The target, an HPt domain-containing protein from an unclassified Pseudomonas (possibly one domain of it): MDALLLPVALREVFISTLRADIQRIEIALDTGNTLHAAQCFHSVAGALGVVNALPLARACVELENQLREQRPGSGLELQARQLAQRLTLFLDQLEQ

The starting nanobody: EVQLVESGGGLVQAGGSLRLSCVASGITISFSSTAWYRQPPGNERDWVATIFSDRTAYADSVKGRFTVSRDNAKNTLYLQMNSLEPEDTATYYCWDYLDRIWGQGTLVTVSS

Computed backbone of the complex, before any changes:
């Protein structure tokens, strides 16, 4: 909903940026690059703030911090993929 | 608690330049997404520019003249304003999207 209140140019940039970041997260996870995945979640959190999606933004910040701590075997990859799916569903709803 | 403080405003002649600063204190995520707004005398606040991720967006009225940048080491957001016009006269505010807070504002007056 808050995305509809943005200037048109900002809304388009927001949606395209977020979809690109989700793809980068998936690629980083596929290649084992957890630091890059963390960097992408950081960018996503900032973008989510623009549309006032604060619970999702907070989830991204929390996962970013966990990925930077580099704790193997914690189920972090599954959590990251699940959050990426939540982000994809969020964007799909905004475009309907 | 996050606090935003703008500075760098002043009186400048048309065609001149100013650089505004917005310094954040408090939570480390305060500049992940940030905007500049301005309020001309007697009018509502208008969006000027936003920075998020590695992207920036500008209002049409300032595109090409204003540039947003960030210095993470100083926790500072900048607005470089060039080719200033009298219509740019306003109080300029920074806004943090994640913390949903405004700074106190800094006055820019552009004389013809």

The site is mostly helical, with a nonpolar patch around target Leu10, Val13 and Phe14 and a stretch of small residues from Ala45 to Val50, where Gly46 and Gly49 leave the backbone accessible. The binder's CDR2 spans both, while CDR1 and CDR3 meet the glycines. Numbering is sequential along each chain and follows no antibody scheme. All structures and binding outcomes here are computed predictions, not assay results.

## Trial 1: Positions 33, 52, 57 and 98

With Ser33Gln + Phe52Leu + Ala57Phe + Leu98Met, predicted affinity decreases sharply. In the starting design, binder Ser33 hydrogen-bonds to the backbone of target Gly46, and binder Phe52 bridges both parts of the site. The variant cannot be placed reliably, and no single substitution can be blamed. The starting sequence remains the working design.

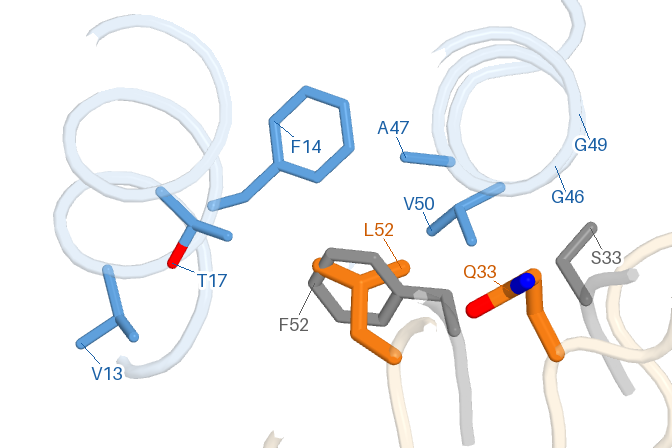
Phe52Leu and Ser33Gln, with old side chains in gray and new ones in orange, near target Phe14, Gly46 and Val50 in blue. Here and below, any dashes link polar atoms that lie close in one sampled model; the description keeps to bonds found in a majority of the models.

## Trial 2: Positions 32, 33, 50 and 100

Ser32Arg + Ser33Leu + Thr50Arg + Arg100Met has a strongly negative predicted effect. Its pose is uncertain, but leucine and methionine cannot reproduce the side-chain hydrogen bonds from binder Ser33 and Arg100 to the target backbone. Thr50Arg also puts a charge where the binder meets nonpolar target Leu10.

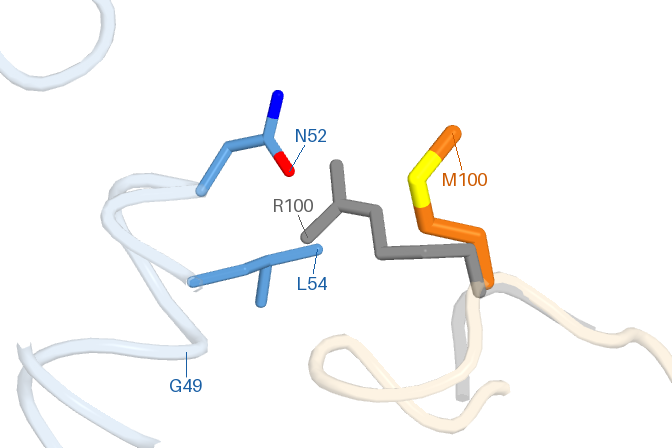
Arg100Met, overlaid on the earlier pose, with target Gly49, Asn52 and Leu54.

## Trial 3: Asparagine at 53

Ser53Asn alone decreases predicted affinity. Binder Ser53 hydrogen-bonds to the backbone of target Ser43. The longer amide may not fit that geometry, although there is no dependable structure to confirm this.

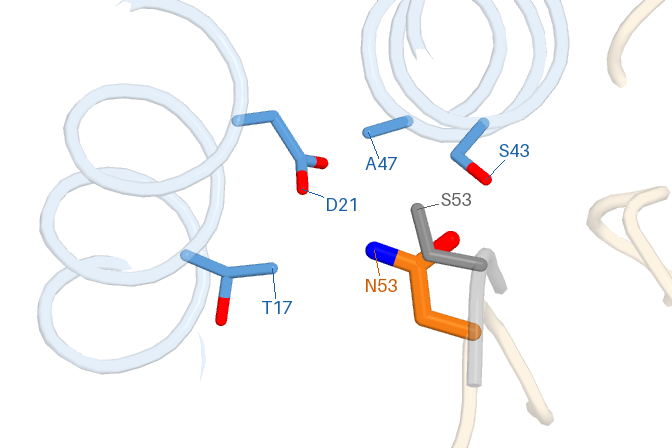
Ser53Asn beside target Thr17, Asp21 and Ser43.

## Trial 4: Positions 32, 33, 55 and 97

Predicted affinity falls steeply with Ser32Tyr + Ser33Asp + Arg55Trp + Tyr97Ser. The set removes the ring that binder Tyr97 lays over target Gly49 and Val50, and replaces the flexible arginine beside target Thr17 with a bulky indole. Either could hurt, but the new contacts are unresolved.

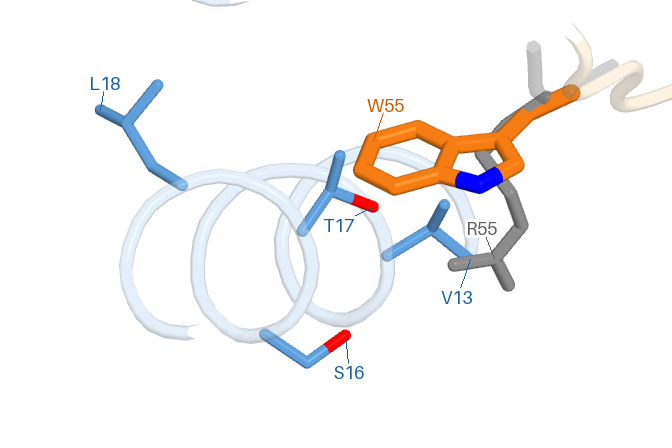
Arg55Trp, overlaid on the earlier pose, with target Val13, Ser16 and Thr17.

## Trial 5: Glycine at 53

The predicted effect of Ser53Gly is negative, and the variant has no reliable pose. Glycine lacks the hydroxyl that reaches target Ser43. Since both a larger and a smaller residue do worse, that hydrogen bond probably matters in this working design.

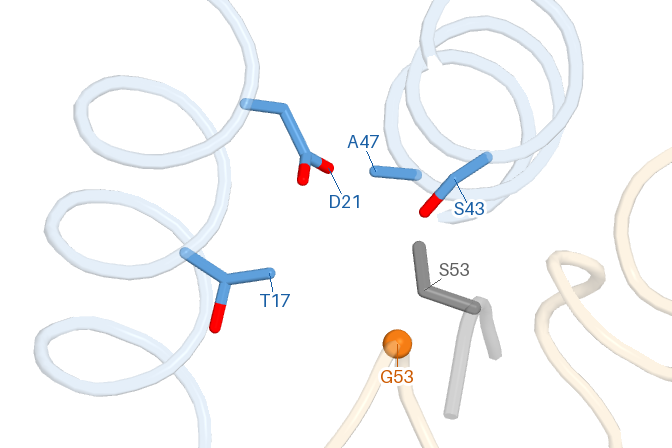
Ser53Gly beside target Thr17, Ser43 and Ala47.

## Trial 6: Positions 32, 33, 98 and 100

Ser32Glu + Ser33Asp + Leu98Ile + Arg100Tyr greatly decreases predicted affinity. The binder residues that bond to the backbone of target Gly46 and Gly49 are both replaced. Aspartate is a poor substitute for a hydrogen-bond donor, though without a settled pose this explanation is tentative.

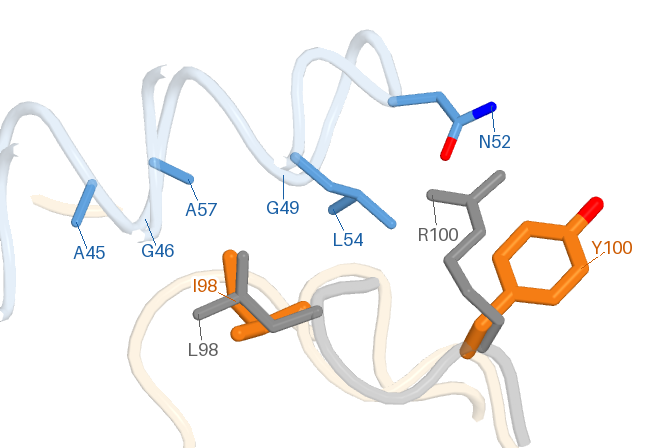
Arg100Tyr and Leu98Ile, overlaid on the earlier pose, with target Gly49, Asn52 and Leu54.

## Trial 7: Positions 32, 50, 55 and 57

For Ser32Asp + Thr50Ile + Arg55Tyr + Ala57Val, the predicted effect is negative. Binder Thr50 and Ala57 rest against target Leu10, and binder Arg55 against target Thr17. More hydrophobic residues look suitable here, yet the variant finds no clear placement, perhaps because the added bulk crowds the helix.

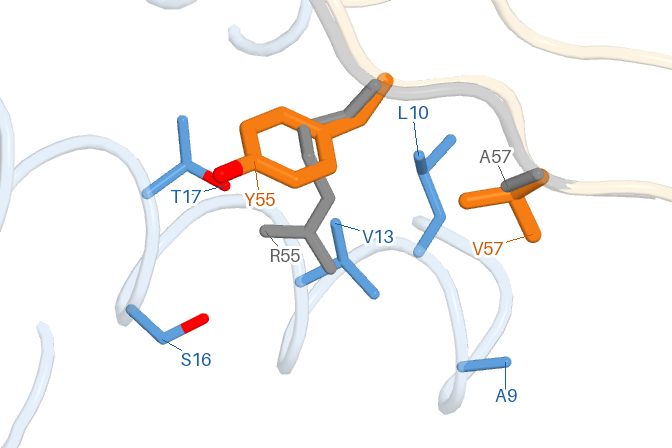
Ala57Val and Arg55Tyr, overlaid on the earlier pose, with target Leu10, Val13 and Thr17.

## Trial 8: Positions 32, 33, 53 and 98

Ser32Ala + Ser33Asn + Ser53His + Leu98Asp brings a large decrease in predicted affinity. Two hydrogen-bonding serines grow larger, and a charge replaces the leucine lying on target Gly49. Crowding and charge burial are both plausible costs, but the modelled complex is too uncertain to distinguish them.

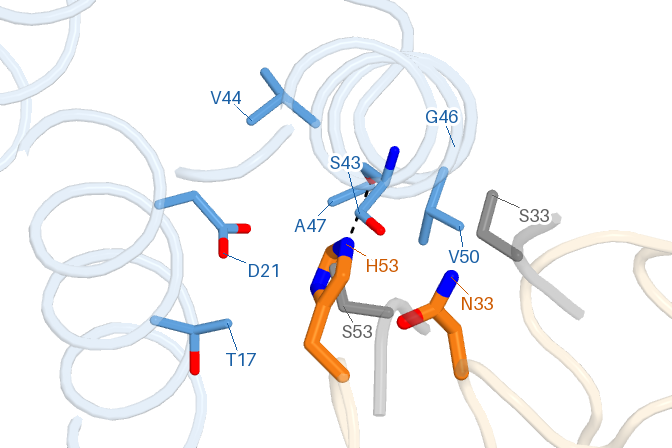
Ser53His and Ser33Asn near target Ser43, Gly46 and Ala47.

## Trial 9: Positions 31 and 98

With Phe31Gly + Leu98Tyr, predicted affinity increases sharply. Binder Leu98 touches only target Gly49, whereas the tyrosine lies across target Gly46, Gly49, Leu54 and Ala57 and hydrogen-bonds to the backbone of target Ala45. A flat ring with a polar tip suits a helix face left open by glycines.

Binder Phe31 has no stable contact, and its replacement only grazes target Gly46. The tyrosine is therefore the likelier contributor, though neither substitution is tested alone. Elsewhere, binder Trp47 gains contact with target Ala9, and binder Arg100 loses its bond to target Gly49. Both substitutions enter the working design.

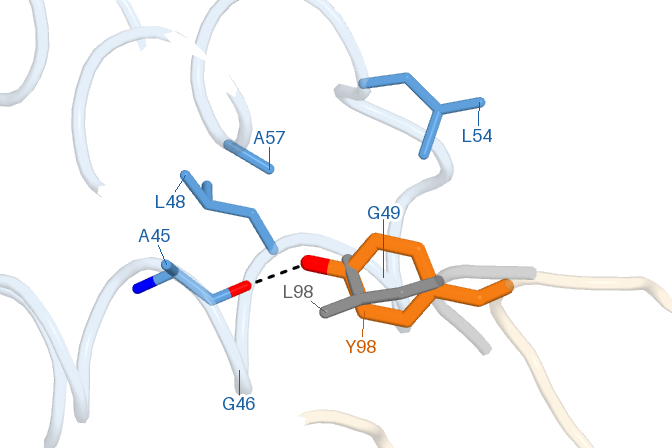
Leu98Tyr with target Ala45, Gly46, Gly49, Leu54 and Ala57.

## Trial 10: Positions 33, 52, 53 and 97

The predicted effect of Ser33Tyr + Phe52Ile + Ser53Leu + Tyr97Leu is strongly negative. Large side chains replace the serines bonded to target Gly46 and Ser43, and two rings touching target Val50 disappear. No trustworthy pose emerges, and the individual effects cannot be separated.

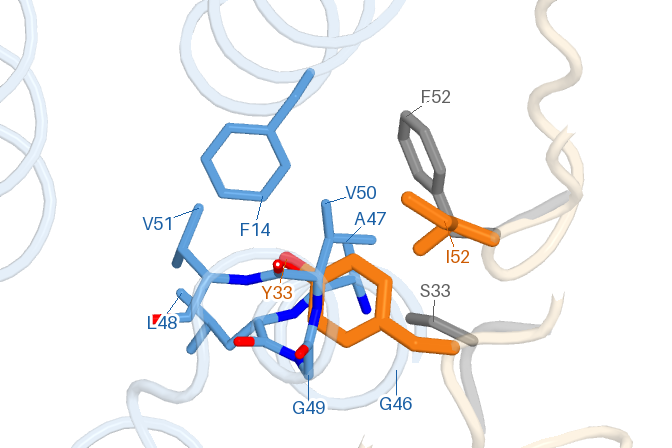
Phe52Ile and Ser33Tyr, overlaid on the earlier pose, with target Phe14, Gly46 and Val50.

## Trial 11: Glutamine at 97

Tyr97Gln by itself greatly decreases predicted affinity. Binder Tyr97 covers target Gly49 and Val50. The glutamine's contacts are unresolved, but a flexible polar chain probably cannot replace a broad ring on this nonpolar surface.

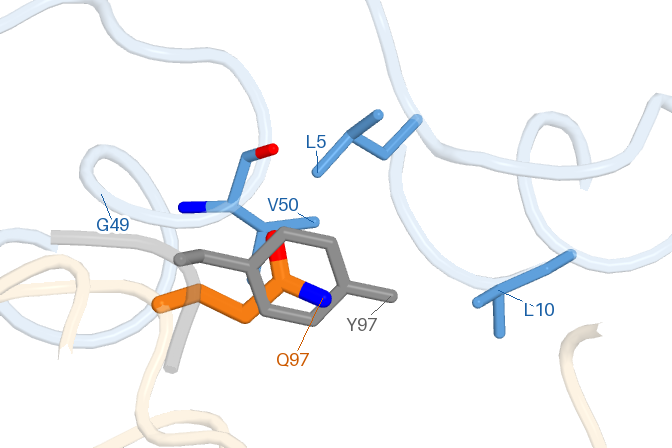
Tyr97Gln near target Leu10, Gly49 and Val50.

## Trial 12: Positions 33 and 53

Ser33Lys + Ser53Asn takes predicted affinity far below that of the working design. Both serines hydrogen-bond to the target backbone, at Gly46 and Ser43. Longer side chains may prevent that close approach, although the variant's placement is uncertain.

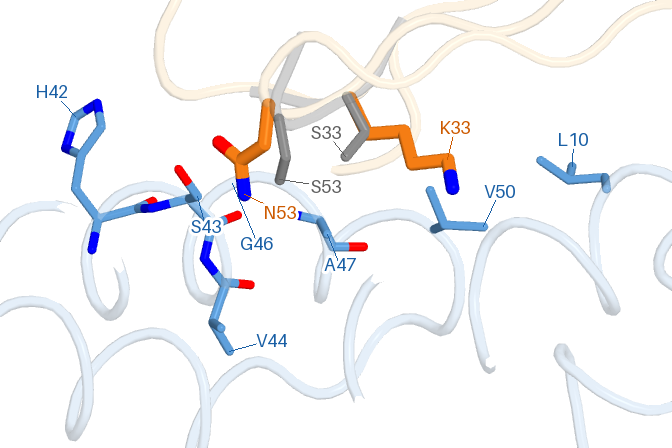
Ser33Lys and Ser53Asn, overlaid on the earlier pose, with target Ser43, Gly46 and Ala47.

## Trial 13: Positions 55 and 57

Arg55Ser + Ala57Trp has a large negative predicted effect. Removing binder Arg55 should ease repulsion from nearby target Arg24, but binder Ala57 sits against target Leu10 and Val13, where tryptophan may not fit. With no reliable structure, that clash remains an inference.

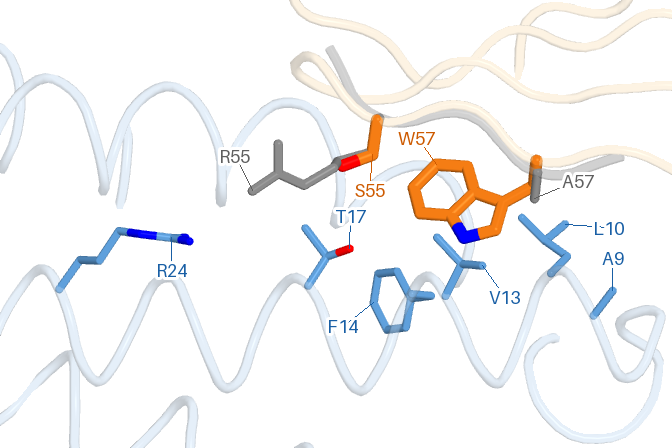
Ala57Trp and Arg55Ser, overlaid on the earlier pose, with target Leu10, Val13 and Arg24.

## Trial 14: Phenylalanine at 55

Predicted affinity decreases steeply with Arg55Phe, and the pose is unresolved. This substitution also removes the like charge near target Arg24, so any relief is apparently outweighed, perhaps by the poor fit of a rigid ring beside target Thr17.

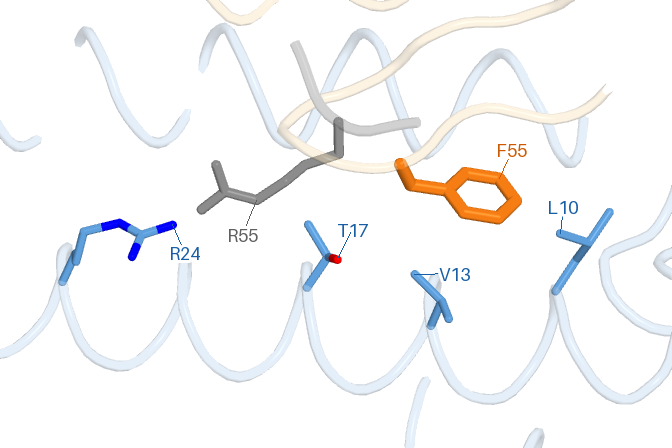
Arg55Phe near target Val13, Thr17 and Arg24.

## Trial 15: Isoleucine at 52

Phe52Ile increases predicted affinity. Isoleucine gives up target Leu10 but keeps target Val13, Phe14, Thr17, Ala47 and Val50. Binder Ser33 now presses against target Gly46 and adds a bond to the backbone of target Ala47, while binder Arg55 bonds to target Ser16.

The smaller hydrophobe may let the loops settle more favorably, despite some losses: binder Ser53 no longer bonds to target Ser43, and binder Trp47 and Tyr98 lose contact with target Ala9 and Gly49, respectively. Phe52Ile joins the working design, a benefit hidden among its companions in trial 10.

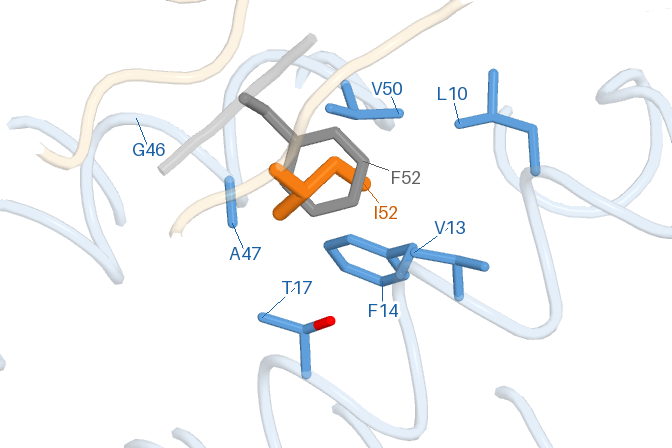
Phe52Ile among target Val13, Phe14, Thr17, Ala47 and Val50.

## Trial 16: Positions 32, 34, 53 and 55

For Ser32Ala + Thr34Leu + Ser53Gly + Arg55Ser, the predicted effect is positive. Binder positions 32 and 34 make no lasting target contact before or after. Binder Ser55 only brushes target Val13 and Thr17, giving up the arginine's bond to target Ser16 but also its like charge near target Arg24.

Binder Gly53 has no stable contact. Unlike in trial 5, the serine it replaces has already lost its hydrogen bond, which may make it dispensable. The contacts do not establish which substitution helps, and all four are carried forward.

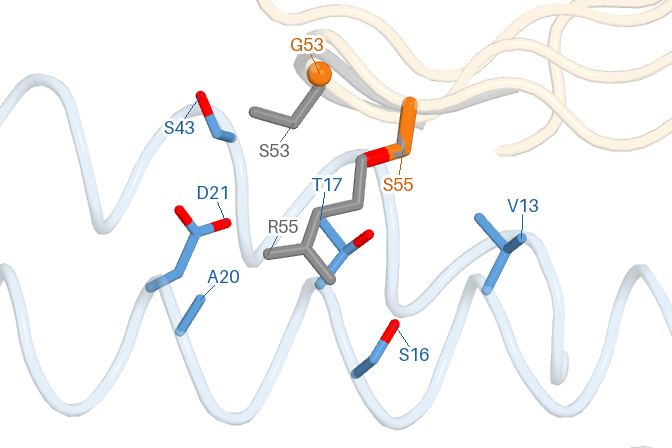
Arg55Ser and Ser53Gly near target Ser16, Thr17, Asp21 and Ser43.

## Trial 17: Tyrosine at 55

Ser55Tyr sharply decreases predicted affinity. The ring makes fuller contact with target Val13 and Thr17 than serine does, but binder Ala57 loses its contact with target Val13. Together with trial 14, this suggests that an aromatic residue here disturbs the neighboring fit. The working design keeps Ser55.

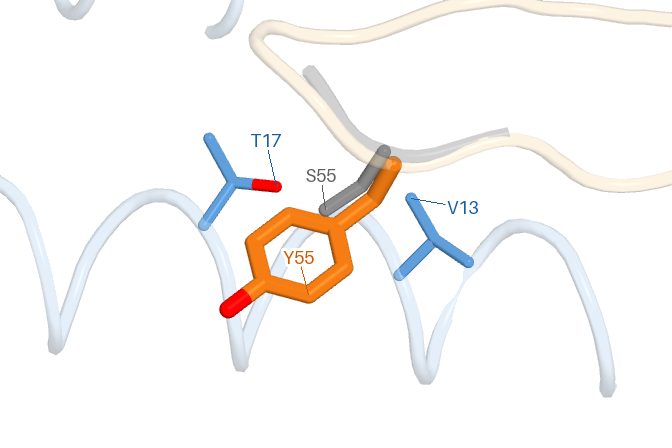
Ser55Tyr against target Val13 and Thr17.

## The resulting design and what the target favors

The best design comes from trial 16 and carries Phe31Gly + Ser32Ala + Thr34Leu + Phe52Ile + Ser53Gly + Arg55Ser + Leu98Tyr. Its predicted affinity is far above that of the start, and its interface is modelled with confidence.

Its sequence: EVQLVESGGGLVQAGGSLRLSCVASGITISGASLAWYRQPPGNERDWVATIIGDSTAYADSVKGRFTVSRDNAKNTLYLQMNSLEPEDTATYYCWDYYDRIWGQGTLVTVSS

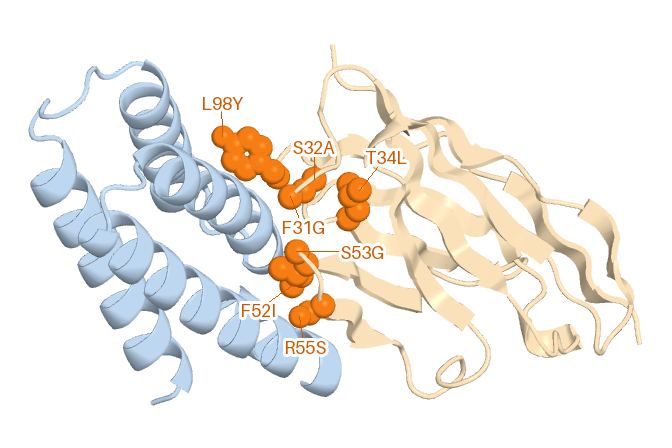
The whole final complex, with the target in pale blue, the binder in pale orange and side chains that differ from the start as orange spheres.

Along the target's glycine-bearing helix, the predictions favor flat rings and hydrogen bonds to the backbone. Binder Tyr97 covers target Gly49 and Val50, and binder Tyr98 ends up against target Ala45, Ala57 and Val61. Binder Ser33 bonds to target Gly46 and Ala47, and binder Arg100 again bonds to target Gly49. The backbone of binder Ser30 adds a bond to target His42. Every set that replaces Ser33 fares much worse, so a small hydroxyl looks preferable there, although that position is never changed alone.

At the nonpolar patch, the predictions favor a compact hydrophobe at binder position 52, with isoleucine preferred to phenylalanine. Binder Trp47, Thr50 and the small Ala57 support it by covering target Leu10. Small residues are accepted at binder positions 53 and 55, with serine apparently preferred at 53 as long as it bonds to target Ser43. The changes to avoid are an aromatic ring at binder position 55, loss of the ring at 97 and, less certainly, added bulk or charge at 33 and added bulk at 57.